The target is a MoaD/ThiS family protein from an Alphaproteobacteria bacterium.

Target sequence: MATVRFTSALKRFLAAPPAEVAGATVGEALAAVFEARPALRGYVLDDQGALRRHVAVYIGGEAVRDRVKLSDPIGPEDDIYVFQALTGG

Starting nanobody, numbered sequentially along its chain: EVQLVESGGGLVQPGGSLRLSCAASGGTLEDYLTGWFRQAPGKEREFVAAIYQSLDFRAYADSVKGRFTISADNSKNTAYLQMNSLKPEDTAVYYCAKDNDYPDYDWGQGTLVTVSS

The two are predicted to dock like this:
């Protein structure tokens, strides 16, 4: 299972520890996180289900390419990082 | 509350190297995302590199990968950007920025890097 990790700001504000999730894509991994913690969805995604402008998601050290469908593939050993404000939004 | 002071900028020839420092006071860098951004005249500010020490995370903009290295020294509460193989297009004011507990960043005042022959 991939590990989804949040910034310290989101961690402290929402008490969002690292989450072990299943899924073949970034979108599936994030959907699993939101199922357990629905409050996080609005901080990460817009009304169309795309990443909000001021949210960055990384697979390891590489930025997610598909910000709209979140179709980037992930594996069970991947670390997924969700950061707010990297884009300057 | 938190102050960030950049240093190490200057004039350097193409192919040269510089090391930028971002010293923090009023708060620690270790548990926060810390990054470098740059802005050339007439252009939008762009991401350069970021480090999150406690998560073992580092990322770089494609334009600097393999040339720039971000690091940090917790004992000095300082982040560093080692810039090698500098090009004229790297000319910009470089800003250090730190994630905080609010939906915002703490920013330094910037240090100018000029790459010119």
């Amino acid at each position: 299972m991939a590990t989804v990790r949040f910034t310290s700001a989101l961690k402290r504000f929402l008490a969002a520890p690292p989450a072990e999730v299943a899924g073949a894509t970034v979108g599936e991994a994030l959907a699993a996180v939101f199922e357990a913690r629905p409050a996080l969805r609005g901080y990460v995604l817009d009304d169309q289900g795309a990443l909000r402008r001021h949210v960055a998601v990384y697979i390891g050290g590489e930025a997610v390419r598909d910000r709209v469908k979140l179709s980037d593939p992930i594996g069970p050993e991947d670390d997924i990082y969700v950061f707010q404000a990297l884009t300057g939004g | 509350e938190v102050q960030l002071v950049e240093s190490g900028g200057g004039l350097v020839q193409p192919g040269g190297s510089l090391r930028l420092s971002c010293a923090a006071s009023g708060g620690t860098l270790e548990d926060y995302l810390t990054g470098w951004f740059r802005q050339a005249p007439g252009k939008e500010r762009e991401f350069v590199a970021a480090i999150y020490q406690s998560l073992d995370f580092r990322a770089y903009a494609d334009s600097v990968k393999g040339r720039f290295t971000i690091s940090a020294d917790n004992s000095k509460n300082t982040a560093y950007l080692q810039m090698n193989s500098l090009k004229p297009e790297d000319t910009a004011v470089y800003y250090c920025a730190k994630d905080n507990d609010y939906p915002d960043y703490d920013w330094g005042q910037g240090t100018l890097v000029t790459v010119s022959s």

All structures and mutation effects here are computed predictions, not measurements.

Which is predicted to bind more strongly, the starting nanobody or its Phe57Tyr/Asp99Arg variant? The starting design, which remains the incumbent, or best so far. Its Phe57, in CDR2, rests against target Tyr58, Tyr81 and Phe83, while Asp99, in CDR3, grazes target Thr7 and Ser8. The variant cannot be placed reliably on the target. A hydroxyl added among aromatic rings could be the trouble, but so could the longer, oppositely charged arginine.

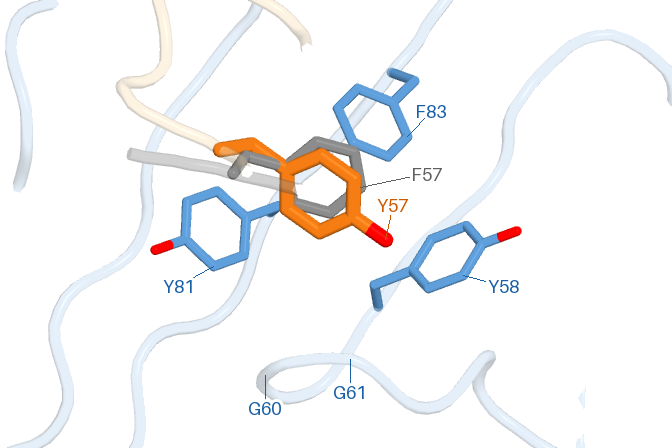
Phe57Tyr is shown with the old side chain in gray, the new one in orange, and target residues including Tyr58, Tyr81 and Phe83 in blue. The close-ups each come from a single predicted structure, whose polar contacts are dashed; the text goes by what most predictions agree on, which may be fewer bonds.

Up, down or flat: where does Leu55Arg/Phe57Tyr take predicted binding? Down. In the incumbent, CDR2 residue Leu55 lies against target Tyr81 and shares a backbone hydrogen bond with it. The variant's position is uncertain, so its contacts are unknown. Both mutations bring polar groups to an aromatic patch, which may suit it poorly, and neither is kept.

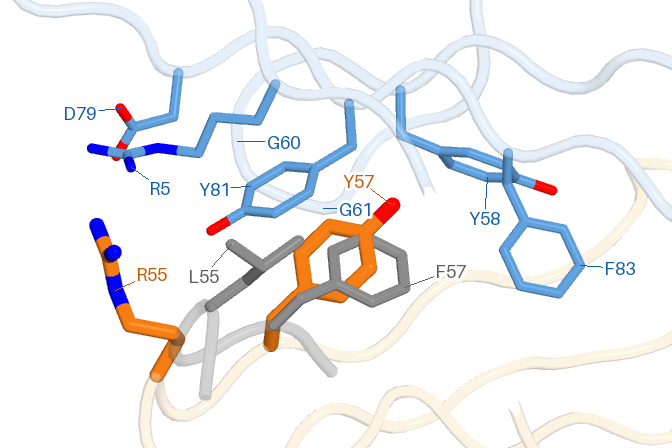
Leu55Arg/Phe57Tyr is shown near target Arg5, Tyr58, Asp79, Tyr81 and Phe83.

Does predicted binding drop with Leu33Ile? Yes, it drops. The binder's Leu33, in CDR1, sits against target Phe83 and Leu86, and no dependable arrangement emerges for the variant. Isoleucine is the same size and similarly hydrophobic but branches closer to the backbone, so shape probably matters here. Leucine stays.

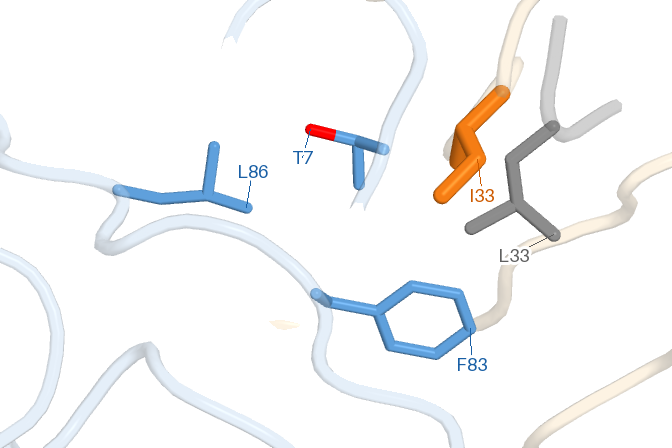
Leu33Ile is shown beside target Thr7, Phe83 and Leu86.

How does Tyr102Trp/Tyr105Val rank against the incumbent? The variant is predicted to bind more strongly and becomes the new incumbent. Both mutations are in CDR3. Tyr102 has no consistent partner, whereas Trp102 reaches target Thr7, Leu10, Tyr43, Val55, Phe83 and Gln84. Tyr105 meets target Ala85 and Leu86, and the smaller valine keeps Leu86. Elsewhere, binder Tyr32 gains contact with target Ala9, binder Leu55 with target Phe83, and binder Asp99 forms a hydrogen bond to target Thr7. Burying the broad indole ring is a plausible source of the gain, though the valine may contribute too.

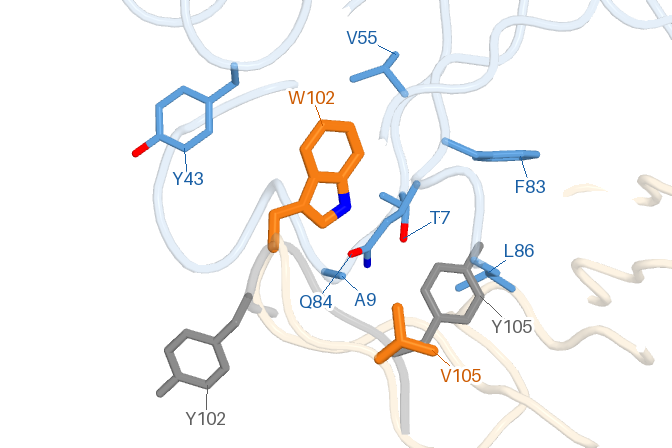
Tyr102Trp/Tyr105Val is shown with target Thr7, Tyr43, Val55, Phe83, Gln84 and Leu86, the old binder laid onto the new pose.

Does Trp102Met/Asp104His send modelled binding up, down or nowhere? Down. Met102 only brushes target Gln84, giving up the tryptophan's wide footprint. Nearby in CDR3, Asp104 has a backbone hydrogen bond to the same glutamine, which His104 scarcely reaches. Binder Asp99 and Asn100 also lose their hold on it, and binder Tyr32 leaves target Ala9. A slim, flexible methionine may fill this space less well than an indole, but the histidine could share the blame.

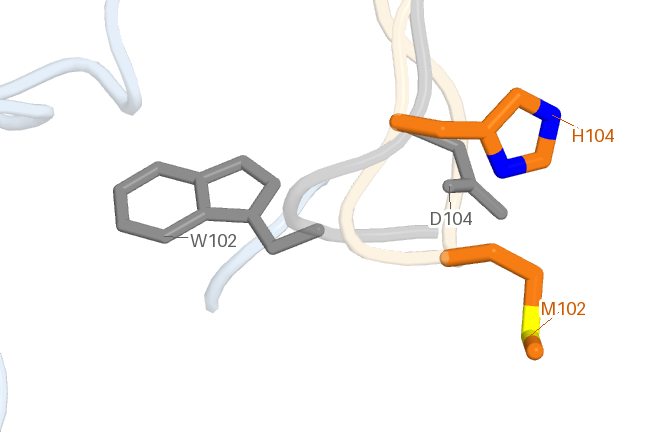
Trp102Met/Asp104His is shown with the old binder laid onto the new pose and no target residue within drawing range.

With Phe57His/Ala97Pro, is binding expected to fall? Yes, steeply. The incumbent's Phe57 lies among target Tyr58, Tyr81 and Phe83, and its Ala97, at the base of CDR3, just reaches target Leu86. The variant has no trustworthy placement. Histidine offers a smaller, more polar ring, and proline constrains the backbone and removes an amide hydrogen, so either could be costly.

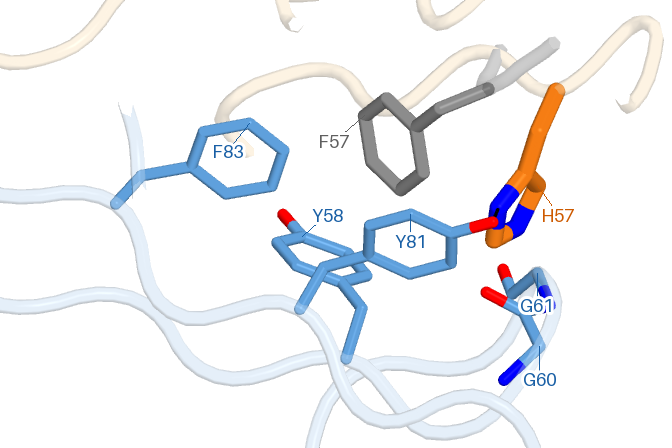
Phe57His is shown among target Tyr58, Gly60, Gly61, Tyr81 and Phe83.

Which should hold the target more tightly, Leu33Phe or the incumbent? The incumbent, by a wide predicted margin. Leucine fits against target Phe83 and Leu86, while the phenylalanine variant cannot be positioned with confidence. Since isoleucine also loses here, hydrophobicity alone seems insufficient: the site appears to need leucine's particular size and branching.

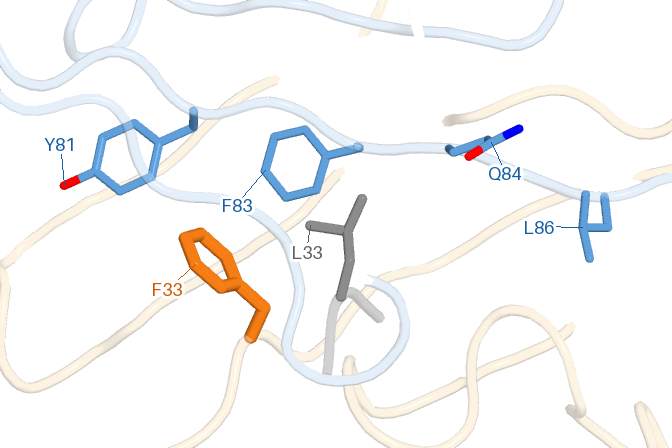
Leu33Phe is shown with target Tyr81, Phe83, Gln84 and Leu86.

Is predicted binding up, down or flat after Asp101Tyr/Pro103Val? Far down. In the incumbent's CDR3, Asp101 lies against target Arg12 and Phe13 and forms a salt bridge with the arginine, while Pro103 skims target His54 and Gln84. The variant's contacts are unresolved, but a neutral tyrosine cannot preserve that charge pair. Removing the proline may also alter the loop.

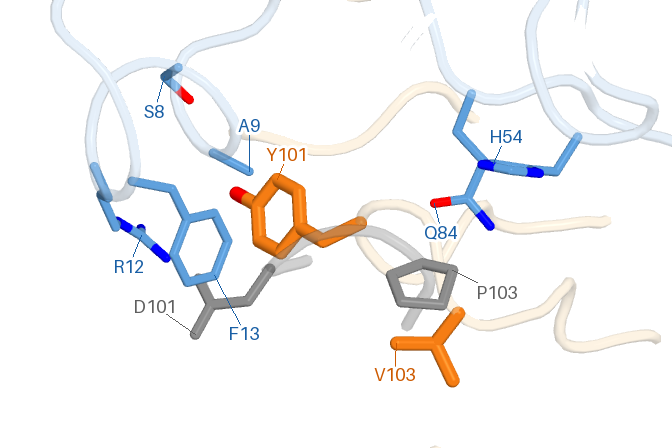
Asp101Tyr/Pro103Val is shown near target Arg12, Phe13, His54 and Gln84.

Does Phe57Leu lower the computed binding? Yes, by a large amount. Leucine keeps the position hydrophobic but removes the ring that meets target Tyr58, Tyr81 and Phe83, and no reliable complex results. This trial isolates position 57. Read alongside the paired tyrosine and histidine trials, it suggests that the patch prefers a flat, nonpolar aromatic ring.

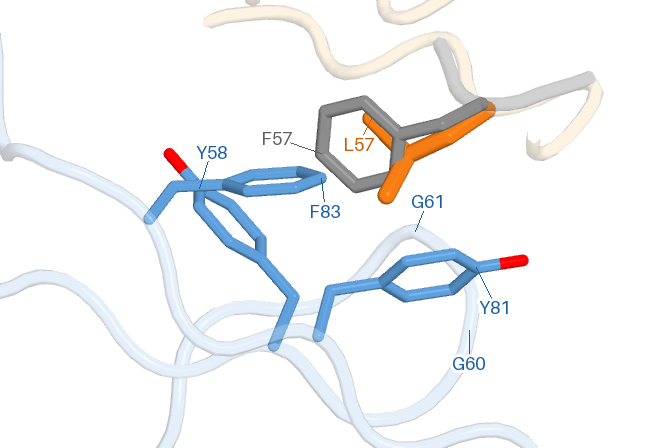
Phe57Leu is shown with target Tyr58, Tyr81 and Phe83, the variant laid onto the earlier design's pose.

Between Leu55Asn and the incumbent, which is the stronger predicted binder? The incumbent, by far. Its Leu55 nestles against target Arg5, Tyr81 and Phe83, whereas the variant's placement is unsure. Asparagine is close to leucine in size, but its amide is costly to bury without hydrogen-bond partners. The likely lesson is that this position should stay nonpolar.

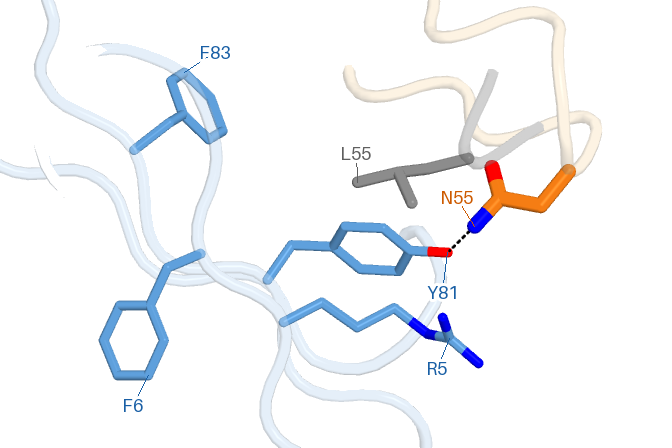
Leu55Asn is shown beside target Arg5, Phe6, Tyr81 and Phe83.

Up, down or flat: what is the prediction for Asp104Val? Sharply down. Binder Asp104 has a backbone hydrogen bond to target Gln84, and the variant yields no dependable structure to compare. That contact hardly explains so large a loss. Aspartate may help shape CDR3 in a way that valine, and perhaps histidine, cannot, but this is conjecture.

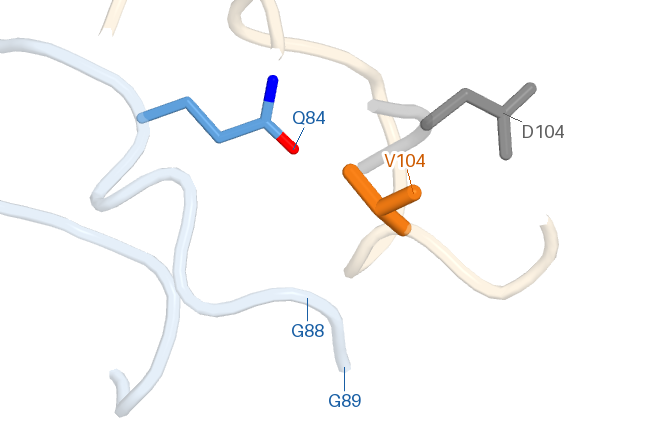
Asp104Val is shown with target Gln84, Gly88 and Gly89, the variant laid onto the earlier design's pose.

Does modelled binding weaken with Tyr52Thr/Trp102Tyr? Yes, it weakens. Tyr52, in CDR2, leans on target Thr7 and Phe83 and hydrogen-bonds to both the backbone and side chain of target Ser8. The short threonine retains only faint contact with Thr7 and Phe83. Binder Tyr102 meets target Tyr43, His54 and Gln84, with a hydrogen bond to His54 and a backbone-to-backbone bond to Ala9, but lacks the tryptophan's contacts with Thr7, Leu10, Val55 and Phe83. Binder Asp101 also leaves target Phe13. The new polar bonds apparently do not repay the combined losses.

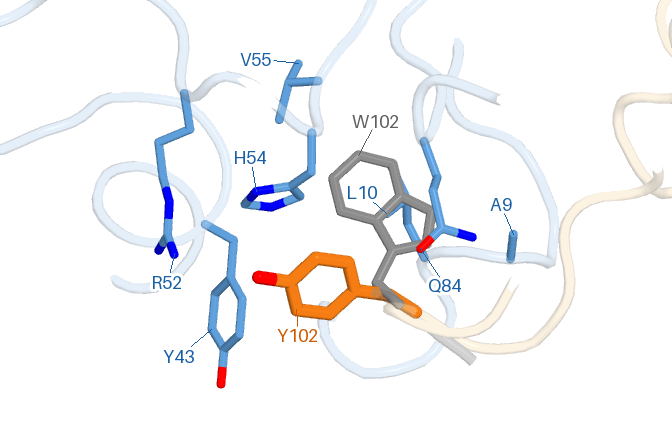
Trp102Tyr is shown among target Ala9, Leu10, Tyr43, His54, Val55 and Gln84.

Where does Asp31Glu/Tyr52Asn rank beside the incumbent? Below it in predicted binding. Asp31, in CDR1, has a backbone hydrogen bond to target Ser8, while Glu31 finds no lasting partner. Asn52 trades the tyrosine's contacts for a hydrogen bond to target Tyr81. The nanobody shifts: its Glu44 pairs with target Arg53 and its Phe47 meets target Tyr58, but its Tyr32 leaves target Ser8 and Ala9, and its Leu33 slides from target Phe83 to Tyr81. The bonds around Ser8 may help set the binder's orientation.

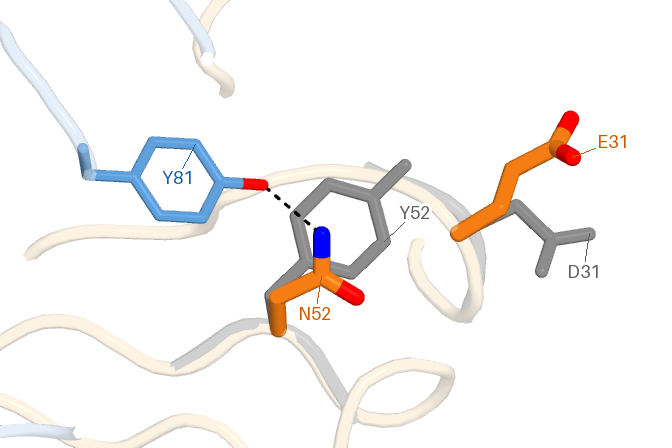
Asp31Glu/Tyr52Asn is shown with target Tyr81, the old binder laid onto the new pose.

Does Tyr32Leu/Asn100Gln move expected binding up or down, or leave it flat? Down. Tyr32, in CDR1, covers target Ser8 and Ala9, where leucine makes no consistent contact. In CDR3, Asn100's backbone hydrogen bond to target Gln84 gives way to a glancing touch on target Arg12. Binder Asp99 also loses Gln84, and binder Asp101 loses its contact and salt bridge with Arg12. Some of the cost may thus come through neighbors that are not themselves mutated.

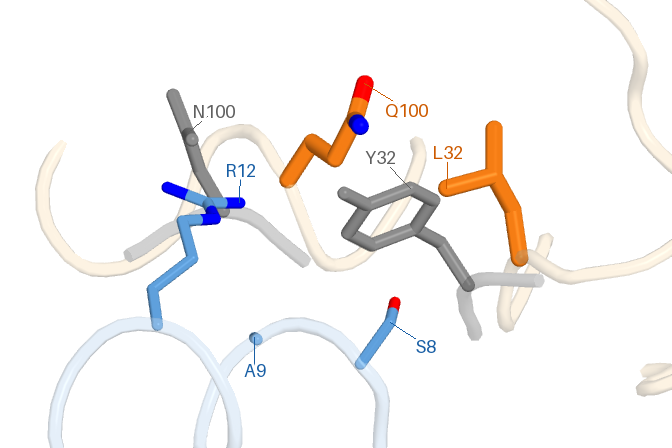
Tyr32Leu/Asn100Gln is shown near target Ser8, Ala9 and Arg12.

Is there a drop in predicted binding with Leu55Arg/Asn100Ala? Yes, a large one. Arg55 exchanges leucine's close fit for a salt bridge to target Asp79, but also brings its positive charge near target Arg5. Ala100 lacks the bond to target Gln84 and merely grazes target Ala9. The binder shifts, gaining contacts such as its Tyr52 on target Tyr81, while its CDR1 loses contacts with target Ser8, Ala9 and Leu86. A new salt bridge has to be weighed against nearby charges and whatever it displaces.

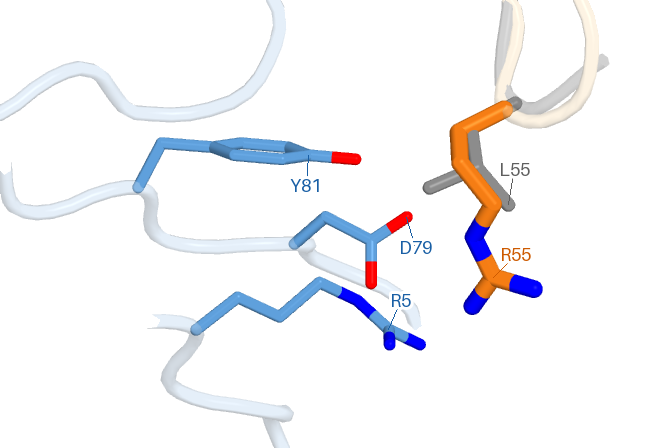
Leu55Arg is shown with target Arg5, Asp79 and Tyr81, the old binder laid onto the new pose.

Which is modelled to bind better, Tyr52Asp/Pro103Asp or the incumbent? The incumbent. Asp52 keeps none of the tyrosine's contacts with target Thr7, Ser8 and Phe83, and Asp103, like proline, only brushes target Gln84. New contacts appear, including binder Phe37 on target Ala85, but binder Tyr32 leaves Ser8 and Ala9, and binder Leu55 leaves Phe83. Each smaller replacement for Tyr52 has come with a loss, suggesting that its reach matters, though each has had a companion mutation.

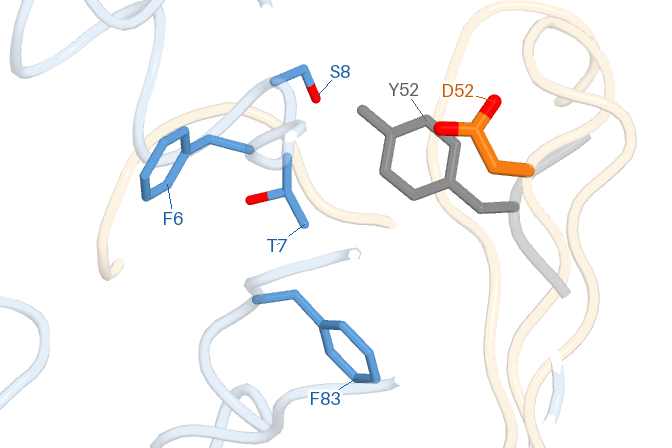
Tyr52Asp is shown beside target Phe6, Thr7, Ser8 and Phe83.

Up, down or flat: how does Asp99Glu affect predicted binding? Up, and the variant becomes the incumbent. Binder Asp99 hydrogen-bonds to target Thr7 and lies against target Ala9 and Gln84. Glutamate preserves all of this and also settles against Thr7. Its extra methylene probably gives a snugger fit with the same charge, unlike the arginine in the first trial's pair.

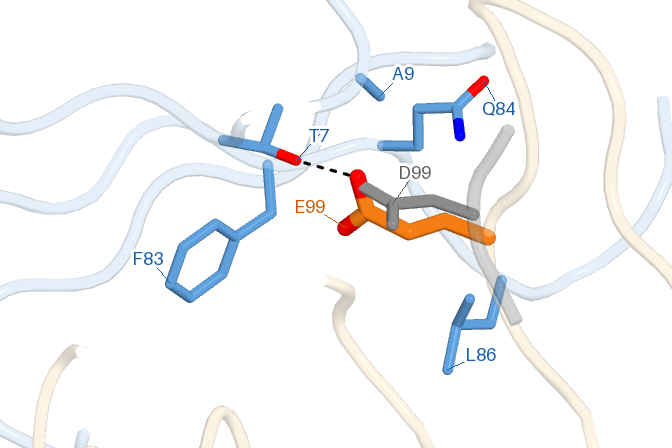
Asp99Glu is shown among target Thr7, Ala9, Phe83, Gln84 and Leu86.

Does computed binding drop with Asn100Val/Pro103Glu? No, it climbs, and both mutations are kept. The incumbent's Pro103 rests on target His54. Glu103 retains that contact and adds a salt bridge to target Arg52 and a backbone hydrogen bond to target Gln84. Val100 has no regular partner and gives up asparagine's backbone bond to Gln84, but binder Asp101 now makes one. Binder Trp107 gains target Thr87, while binder Glu99 eases away from target Thr7, keeping its hydrogen bond, and binder Trp102 leaves target Phe83. Glutamate may span a gap to Arg52 that the earlier aspartate could not, although its effect cannot be separated from the valine's.

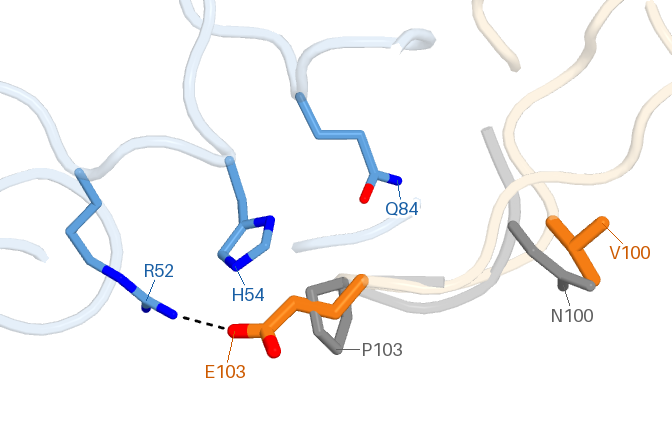
Asn100Val/Pro103Glu is shown near target Arg52, His54 and Gln84.

The best design overall carries Asp99Glu/Asn100Val/Tyr102Trp/Pro103Glu/Tyr105Val, all in CDR3. It is predicted to bind far more strongly than the start, with a confidently modelled interface.

Final sequence: EVQLVESGGGLVQPGGSLRLSCAASGGTLEDYLTGWFRQAPGKEREFVAAIYQSLDFRAYADSVKGRFTISADNSKNTAYLQMNSLKPEDTAVYYCAKEVDWEDVDWGQGTLVTVSS

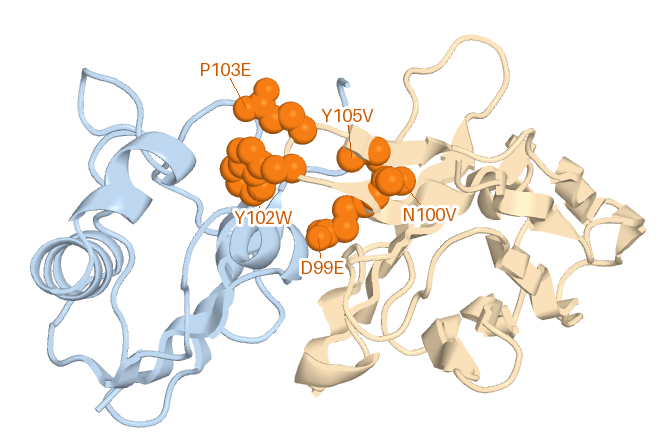
The whole final complex is shown with the target in pale blue, the binder in pale orange and the side chains that differ from the start as orange spheres.

What, then, does this target want from a binder? The predictions favor closely fitted nonpolar side chains over target Tyr58, Tyr81, Phe83 and Leu86. Single mutations make the clearest case for binder Leu33, Leu55 and Phe57. Paired trials also support keeping binder Asp31, Tyr32 and Tyr52 around target Ser8.

In CDR3, the predictions favor a large aromatic, Trp102, against target Leu10, Tyr43 and Val55, together with a compact Val105 on target Leu86. They also favor well-placed acids: binder Glu99 at target Thr7, binder Asp101 at target Arg12, and binder Glu103, accompanied by Val100, at target Arg52. Of these, only Glu99 is tested alone. Binder Asp104 is worth keeping too, for reasons the contacts leave unclear.

The predictions argue against reshaping the binder's Leu33, putting polar or charged groups at 55, replacing the phenyl ring at 57, shrinking the aromatics at 32, 52 or 102, and giving up close nonpolar contact for an isolated hydrogen bond or salt bridge.